Substitutions in a nanobody against a Candida glabrata protein

A cysteine sits on a strand of this binding site, among leucines and valines and close to a lysine. The target is a protein from Nakaseomyces, or possibly one domain of it, encoded on chromosome M of Candida glabrata strain CBS138. All structures and binding effects described here were computed rather than measured.

Target sequence: MLSSKLQELLPGSVGVMTFDSNNNLVLADGVAKDKVNDIPELSEVQCNAEGVAVLENGDYIVHVCKKDGNTLVVYTGK

Starting nanobody sequence: QVQLQESGGGLVQPGGSLRLSCAASGSSLDGYIVGWYRQDPGKGRELVALINSDGSTDYAGSVKGRFTISRDNAKNTVYLEMSSLKPEDTAVYYCNALNFDEDPGFDLFWGQGTQVTVSS

Folding the sequences together gives this model.
């Protein structure tokens, strides 16, 4: 159960997913539990100089952060 | 930076027990989500148990009722108590620590792994 930590760190988030440089899933919570098959595509997302990208996926805004080969993905509503 | 070291693995008979430790150095685990994962050769790492910074836990279905994850922030260590061990639990066990407090991002650190072998 990660909902309280997710809300505390990422206000308005409805899902979170983290995976490593080998696409090993580390964590999936909220709506991200249904989106783990997107990891290969998310691993290839191009991020800006700060390691961040923002995308749309259906009903969600998808925030991608890459650091040290690891990827954090946050889902928020539109 | 956090460095993680797993310990407590070994050879044990079916039905036996082991306690794994994930000891952190360099920085406190306070605020980190810590998980235990296991891996067979040639496969990805499978989540076994996870403990949040607030102490809440989650378990893989295959280990519920047999494994318990706990944290002791004073010792900067997370434990996995394994009981009723089965041959299927044989794997290299890894811990990791995940922190979302970094701006703009997060940190993820892995340990080096400890072998658990359950065999008669």
């Amino acid at each position: 159960m990660l909902s309280s930590k997710l809300q505390e760190l990422l206000p308005g988030s409805v899902g979170v997913m983290t995976f490593d440089s080998n696409n090993n899933l580390v964590l999936a919570d909220g709506v991200a539990k249904d989106k783990v098959n997107d990891i290969p595509e998310l691993s290839e997302v191009q991020c800006n100089a700060e390691g961040v990208a923002v995308l749309e996926n259906g009903d969600y805004i998808v925030h991608v952060c890459k650091k040290d080969g690891n990827t954090l993905v946050v889902y928020t509503g539109k | 930076q956090v460095q993680l070291q797993e310990s407590g693995g070994g050879l044990v008979q079916p039905g036996g027990s082991l306690r794994l430790s994930c000891a952190a150095s360099g920085s406190s685990l306070d605020g980190y989500i810590v998980g235990w994962y296991r891996q067979d050769p040639g496969k990805g790492r499978e989540l076994v148990a996870l403990i949040n910074s607030d102490g809440s836990t989650d378990y893989a279905g295959s280990v519920k009722g047999r494994f318990t994850i706990s944290r002791d922030n004073a010792k900067n260590t997370v434990y996995l108590e394994m009981s009723s061990l089965k041959p299927e639990d044989t794997a290299v066990y890894y811990c990791n620590a995940l922190n979302f407090d970094e701006d703009p991002g997060f940190d993820l650190f892995w340990g080096q792994g400890t072998q658990v072998t359950v065999s008669s």

Numbering is sequential along each chain, not an antibody scheme. In the starting model, the binder's CDR3 laid Leu98, Phe100, Phe106 and Leu108 across a largely hydrophobic surface, while framework residues Tyr37 and Arg45 met target Val26 and Asn24. A script made each substitution on the best design so far, called the reference.

Step 1 changed binder phenylalanine 106 to glutamate, which was predicted to be severely damaging. The ring had rested against target Thr18, Cys65, Asn70, Thr71 and Leu72. The variant could not be placed reliably, so its contacts are unknown, but burying a charge there would probably be costly. Phenylalanine stayed.

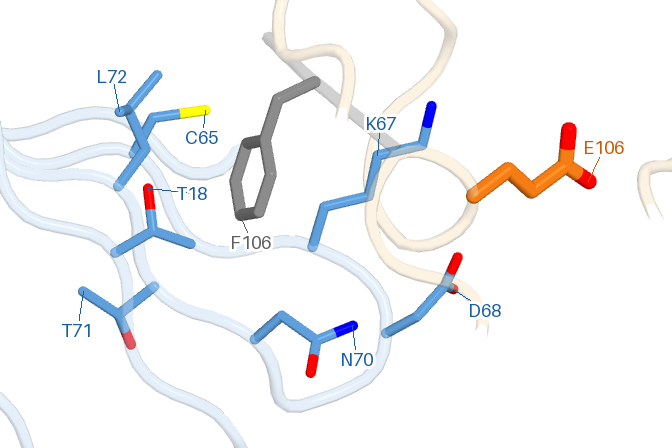
Phenylalanine 106 (old side chain, gray) to glutamate (new, orange), overlaid on the earlier pose, with target Thr18, Cys65, Asn70 and Leu72 among the residues in blue. Throughout, dashed lines are the polar contacts of just the one model drawn; some don't hold up in repeat predictions, and the text doesn't count them.

In step 2, serine 53 to glutamate in CDR2 was predicted to boost binding. Serine had only grazed target Lys5, whereas glutamate lay against it, plausibly helped by greater reach and opposite charge. Binder Asn96 also gained contact with target Val26, and Phe100 replaced Phe106 against target Thr18. This became the reference.

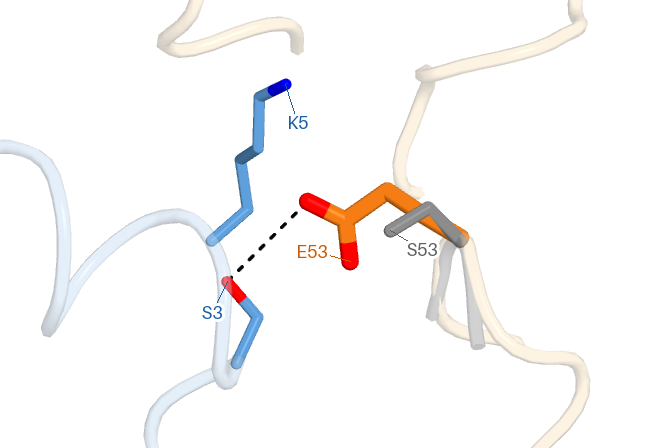
Serine 53 to glutamate, with target Ser3 and Lys5.

Step 3, phenylalanine 100 to isoleucine in CDR3, was predicted to be tolerated, without gain. The ring had covered target Leu6, Thr18, Leu27 and Leu72; isoleucine kept Leu72 and reached Leu10. One set of hydrophobic contacts apparently stood in for another, and the reference was unchanged.

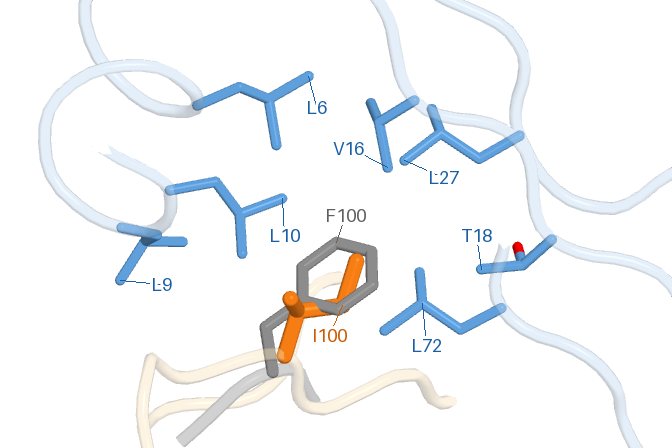
Phenylalanine 100 to isoleucine, with target Leu6, Leu10, Thr18, Leu27 and Leu72.

Step 4 shortened glutamate 53 to aspartate and was predicted to leave binding about the same. Contact with target Lys5 became marginal, and binder Arg45 lost its backbone hydrogen bond to target Asn24. Keeping the negative charge may have mattered more than close contact. Glutamate remained.

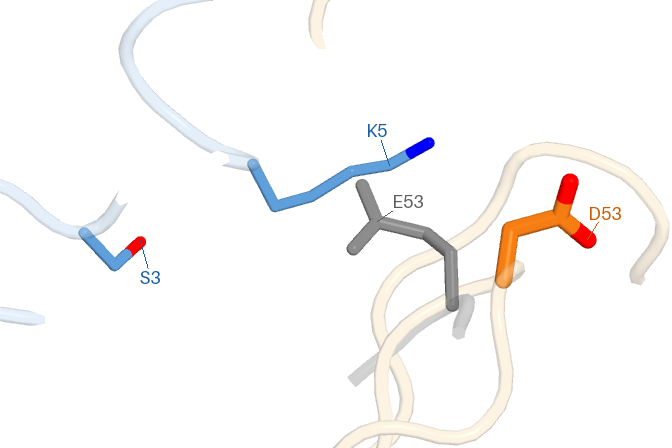
Glutamate 53 to aspartate, with target Ser3 and Lys5.

In step 5, isoleucine 33 to tyrosine in CDR1 was predicted to be harmless but no better. Isoleucine had skimmed target Leu27, while tyrosine hydrogen-bonded to target Ser3 and leaned on Leu6. Binder Phe100 also reached target Val16. The added contacts brought no computed benefit, and the substitution was not kept.

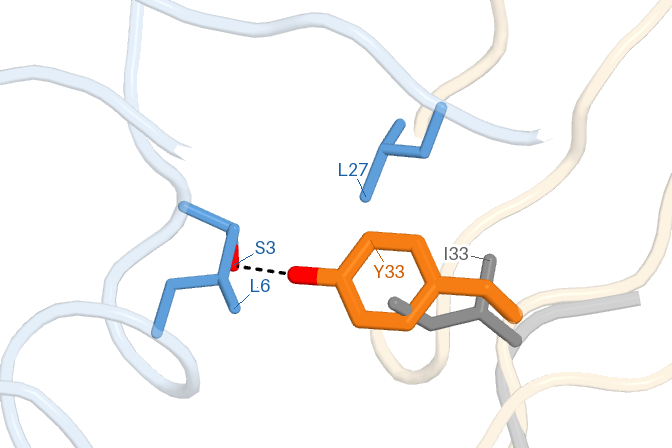
Isoleucine 33 to tyrosine, with target Ser3, Leu6 and Leu27.

Step 6 took glycine 105 to alanine in CDR3, with a neutral predicted effect. Both residues only brushed target Cys65, suggesting that there was room for a methyl group but little for it to do. The reference kept glycine.

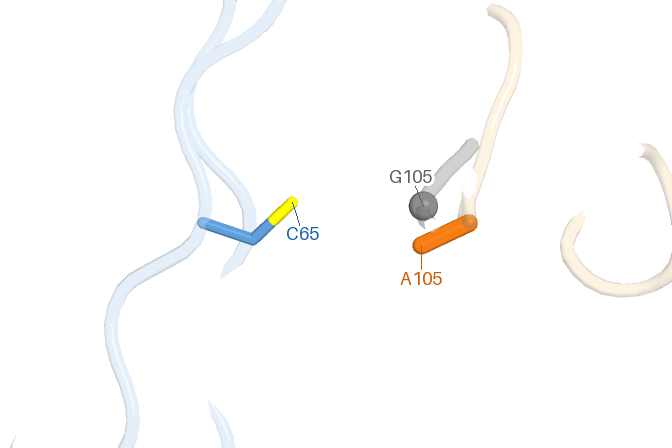
Glycine 105 to alanine, with target Cys65.

Step 7, asparagine 96 to aspartate at the base of CDR3, was predicted to diminish binding. Asparagine had sat against target Val26, which aspartate hardly reached. Binder Arg45 lost its hydrogen bond to target Asn24, and target Thr18 passed from binder Phe100 back to Phe106. A charge probably suited the valine's surroundings less than a neutral amide, which was retained.

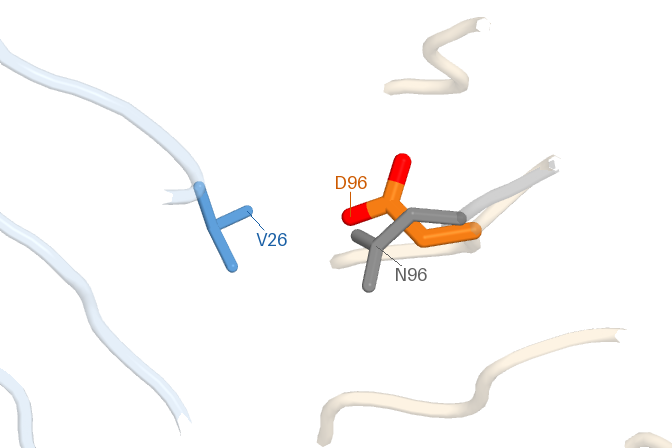
Asparagine 96 to aspartate, with target Val26.

Step 8 lengthened aspartate 101 to glutamate in CDR3, and the variant was predicted to bind more tightly. Aspartate had made glancing contact with target Leu9; glutamate did so with both Leu9 and Lys5. Binder Phe100 meanwhile exchanged target Leu6 for Val16. The longer acid may have approached positive charge more easily, though these faint contacts do not settle the cause. It was carried forward alongside Glu53.

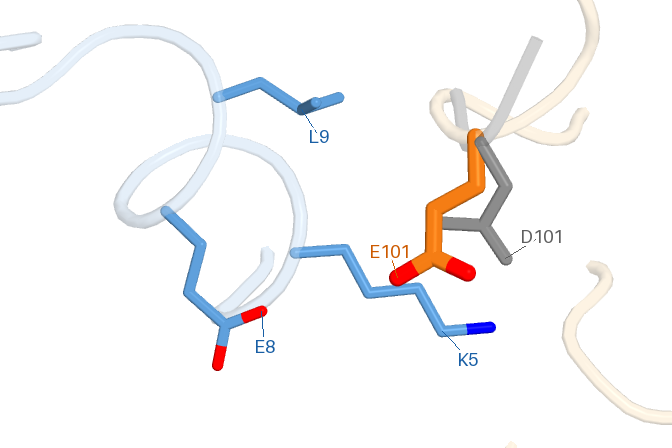
Aspartate 101 to glutamate, with target Lys5, Glu8 and Leu9.

In step 9, leucine 50 to phenylalanine in CDR2 was predicted to be very harmful. The ring pressed on target Leu27, which leucine had scarcely met. However, binder Asn96 lost target Val26, and Phe100 traded target Thr18 for Leu6. The extra bulk may have displaced its neighbours, and leucine stayed.

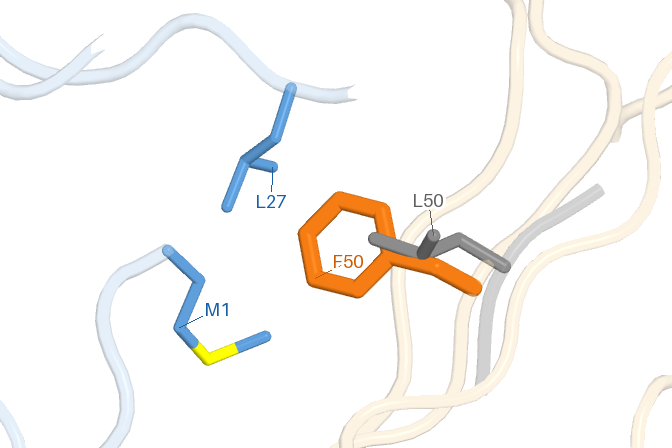
Leucine 50 to phenylalanine, with target Met1 and Leu27.

Step 10 changed aspartate 107 to serine in CDR3 and was predicted to be advantageous. Aspartate had formed a salt bridge with target Lys67 but also lay near the negative Asp68. Serine kept only a light touch on Lys67. Hydrogen bonds appeared from binder Glu53 to target Ser3 and from binder Asn99 to target Lys5, while Phe100 shifted from target Thr18 to Leu6. Relief of repulsion, together with those bonds, may have outweighed the lost salt bridge. This became the reference.

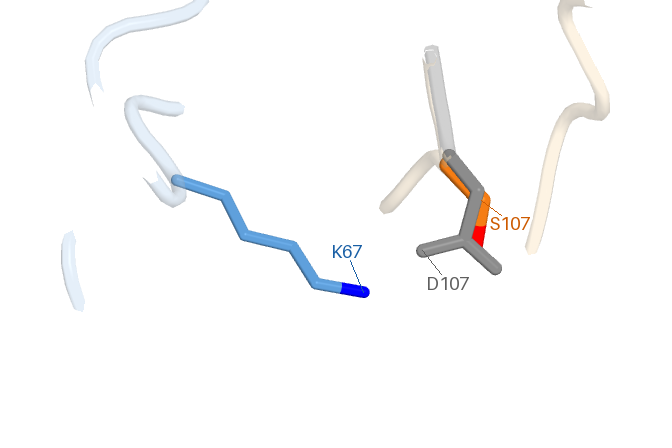
Aspartate 107 to serine, with target Lys67.

Step 11, phenylalanine 106 to tyrosine, was predicted to diminish binding sharply. In the reference, phenylalanine nestled among target Cys65, Lys67, Asn70, Thr71 and Leu72, with a backbone hydrogen bond to Lys67. No dependable model of the tyrosine complex emerged. The pocket may lack room or a partner for the hydroxyl, and the variant was dropped.

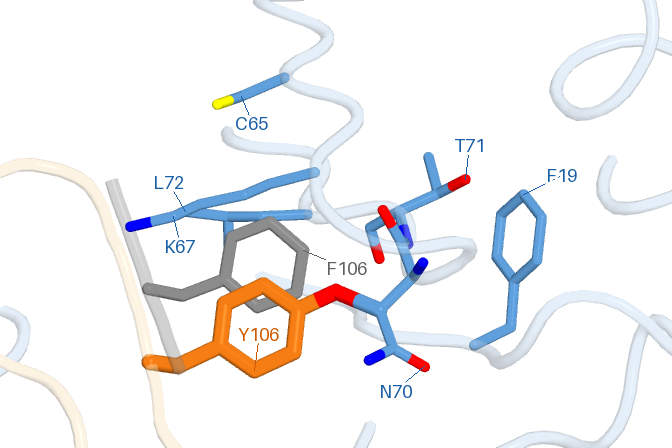
Phenylalanine 106 to tyrosine, with target Phe19, Cys65, Lys67, Asn70, Thr71 and Leu72.

In step 12, aspartate 103 to leucine in CDR3 was predicted to be highly damaging. Aspartate had lain at the fringe of target Val52, whereas leucine settled on target Leu10. Binder Arg45 and Asn99 lost their hydrogen bonds to the target, and Phe100 left target Ser3 for Thr18. The new hydrophobic contact possibly pulled the loop out of position. Aspartate was retained.

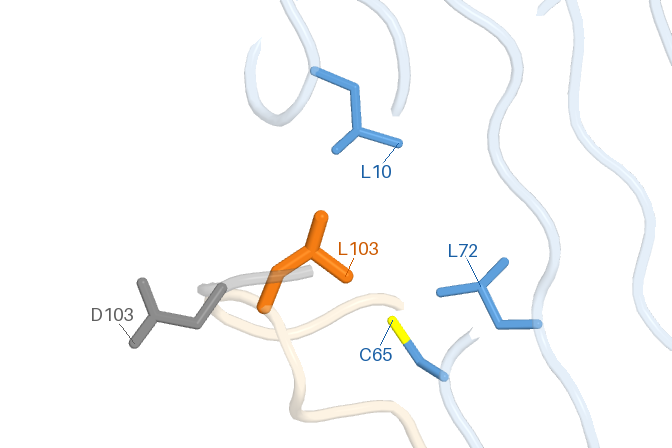
Aspartate 103 to leucine, with target Leu10, Cys65 and Leu72.

Step 13 changed phenylalanine 106 to leucine, and the variant was predicted to bind far more weakly. Leucine touched the same target residues plus Lys66, with its backbone hydrogen bond going to Asn70 instead of Lys67. Binder Arg45 and Asn99 lost their hydrogen bonds, and Leu98 lost target Thr18. Hydrophobicity alone seemed insufficient; the flat ring, which was kept, may seat the whole loop.

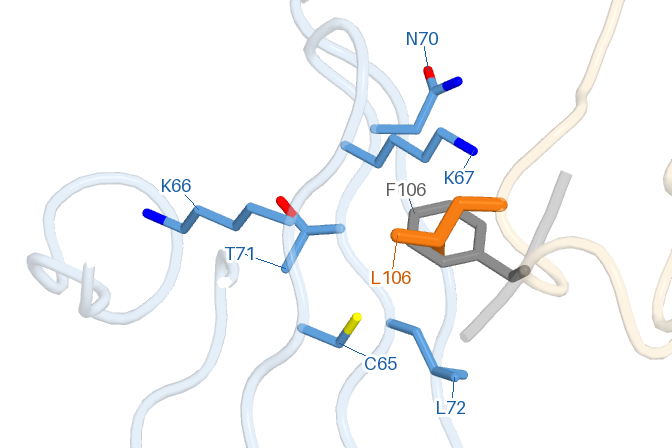
Phenylalanine 106 to leucine, with target Cys65, Lys66, Lys67, Asn70, Thr71 and Leu72.

Step 14, leucine 108 to asparagine in CDR3, was predicted to be strongly harmful. Leucine had spanned target Val26 and Asn70. Asparagine added a hydrogen bond to Asn70 but let go of Val26. Binder Asn96 also lost that valine, Leu98 lost target Thr18, and Arg45 lost its hydrogen bond. A polar bond apparently could not replace nonpolar cover, and leucine remained.

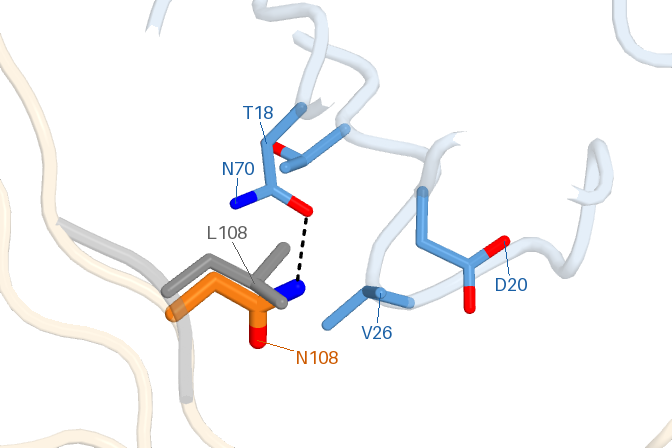
Leucine 108 to asparagine, with target Thr18, Asp20, Val26 and Asn70.

In step 15, asparagine 99 to glycine in CDR3 was predicted to diminish binding. The hydrogen bond to target Lys5 disappeared, glycine made no lasting contact, and binder Phe100 lost target Ser3. Added loop flexibility may have compounded the loss. The reference kept asparagine.

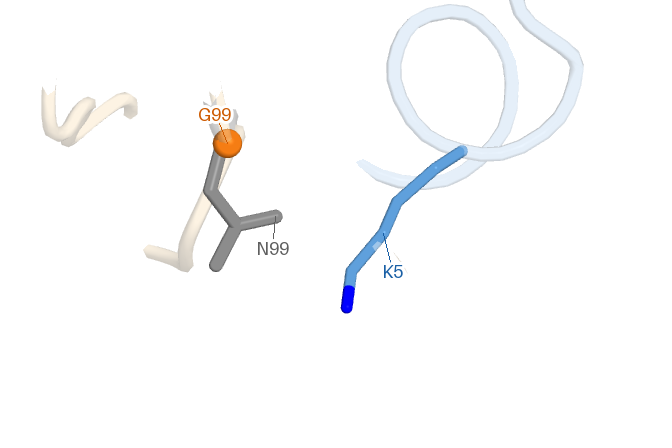
Asparagine 99 to glycine, with target Lys5.

Step 16 changed glutamate 53 to asparagine, giving a variant predicted to bind more weakly. Glutamate had hydrogen-bonded to target Ser3, which asparagine only skimmed. Since the similarly short aspartate had been tolerated, albeit in an earlier reference, losing the charge near target Lys5 is a plausible cause. Glutamate stayed.

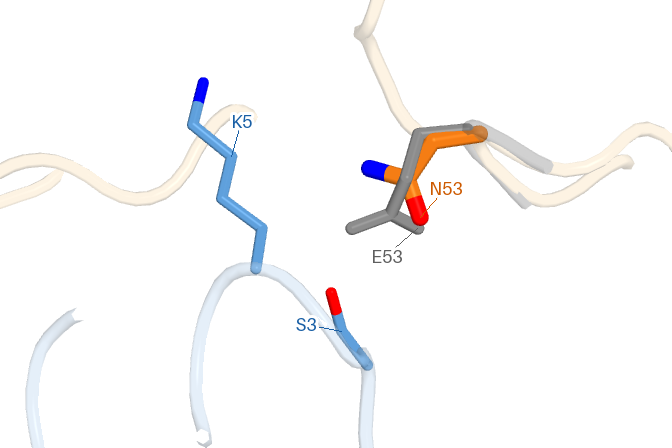
Glutamate 53 to asparagine, with target Ser3 and Lys5.

The best design was the reference from step 10, combining serine 53 to glutamate, aspartate 101 to glutamate and aspartate 107 to serine. It was predicted to bind far more tightly than the start, and its interface was modelled with confidence.

Final nanobody sequence: QVQLQESGGGLVQPGGSLRLSCAASGSSLDGYIVGWYRQDPGKGRELVALINEDGSTDYAGSVKGRFTISRDNAKNTVYLEMSSLKPEDTAVYYCNALNFEEDPGFSLFWGQGTQVTVSS

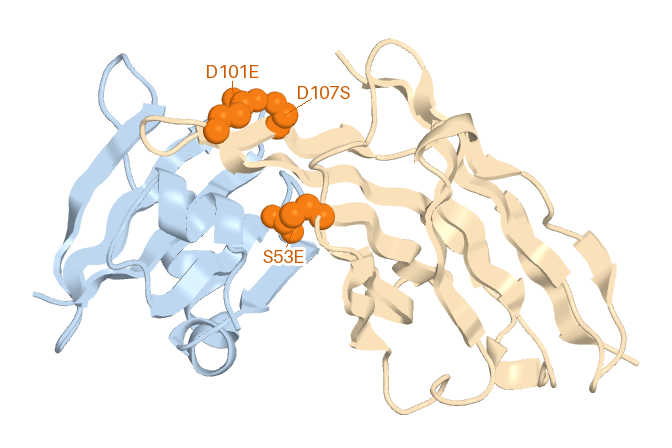
The whole final complex, with the target pale blue, the binder pale orange and the side chains that differ from the start as orange spheres.

For this target, the predictions favor a closely fitted hydrophobic CDR3. Binder position 106 preferred phenylalanine beside target Cys65 and Leu72 over every alternative tried, and position 108 preferred leucine to asparagine across target Val26 and Asn70. Position 100 accepted either phenylalanine or isoleucine. Binder Tyr37, Arg45, Leu98, Pro104 and Trp110 also contributed contacts in the final model, but were never varied.

Around that core, the predictions favor an acid at binder position 53, near target Ser3 and Lys5, and glutamate at 101, which formed a salt bridge with target Lys67 in the final model. They also favor asparagine at 96 against target Val26, asparagine at 99 bonding to target Lys5, and neutral serine at 107 rather than an acid near target Asp68. They argue against aspartate at 96, phenylalanine at 50 and leucine at 103. Those last two each gained a hydrophobic contact while disturbing others, so a new contact is best judged by what happens across the whole interface.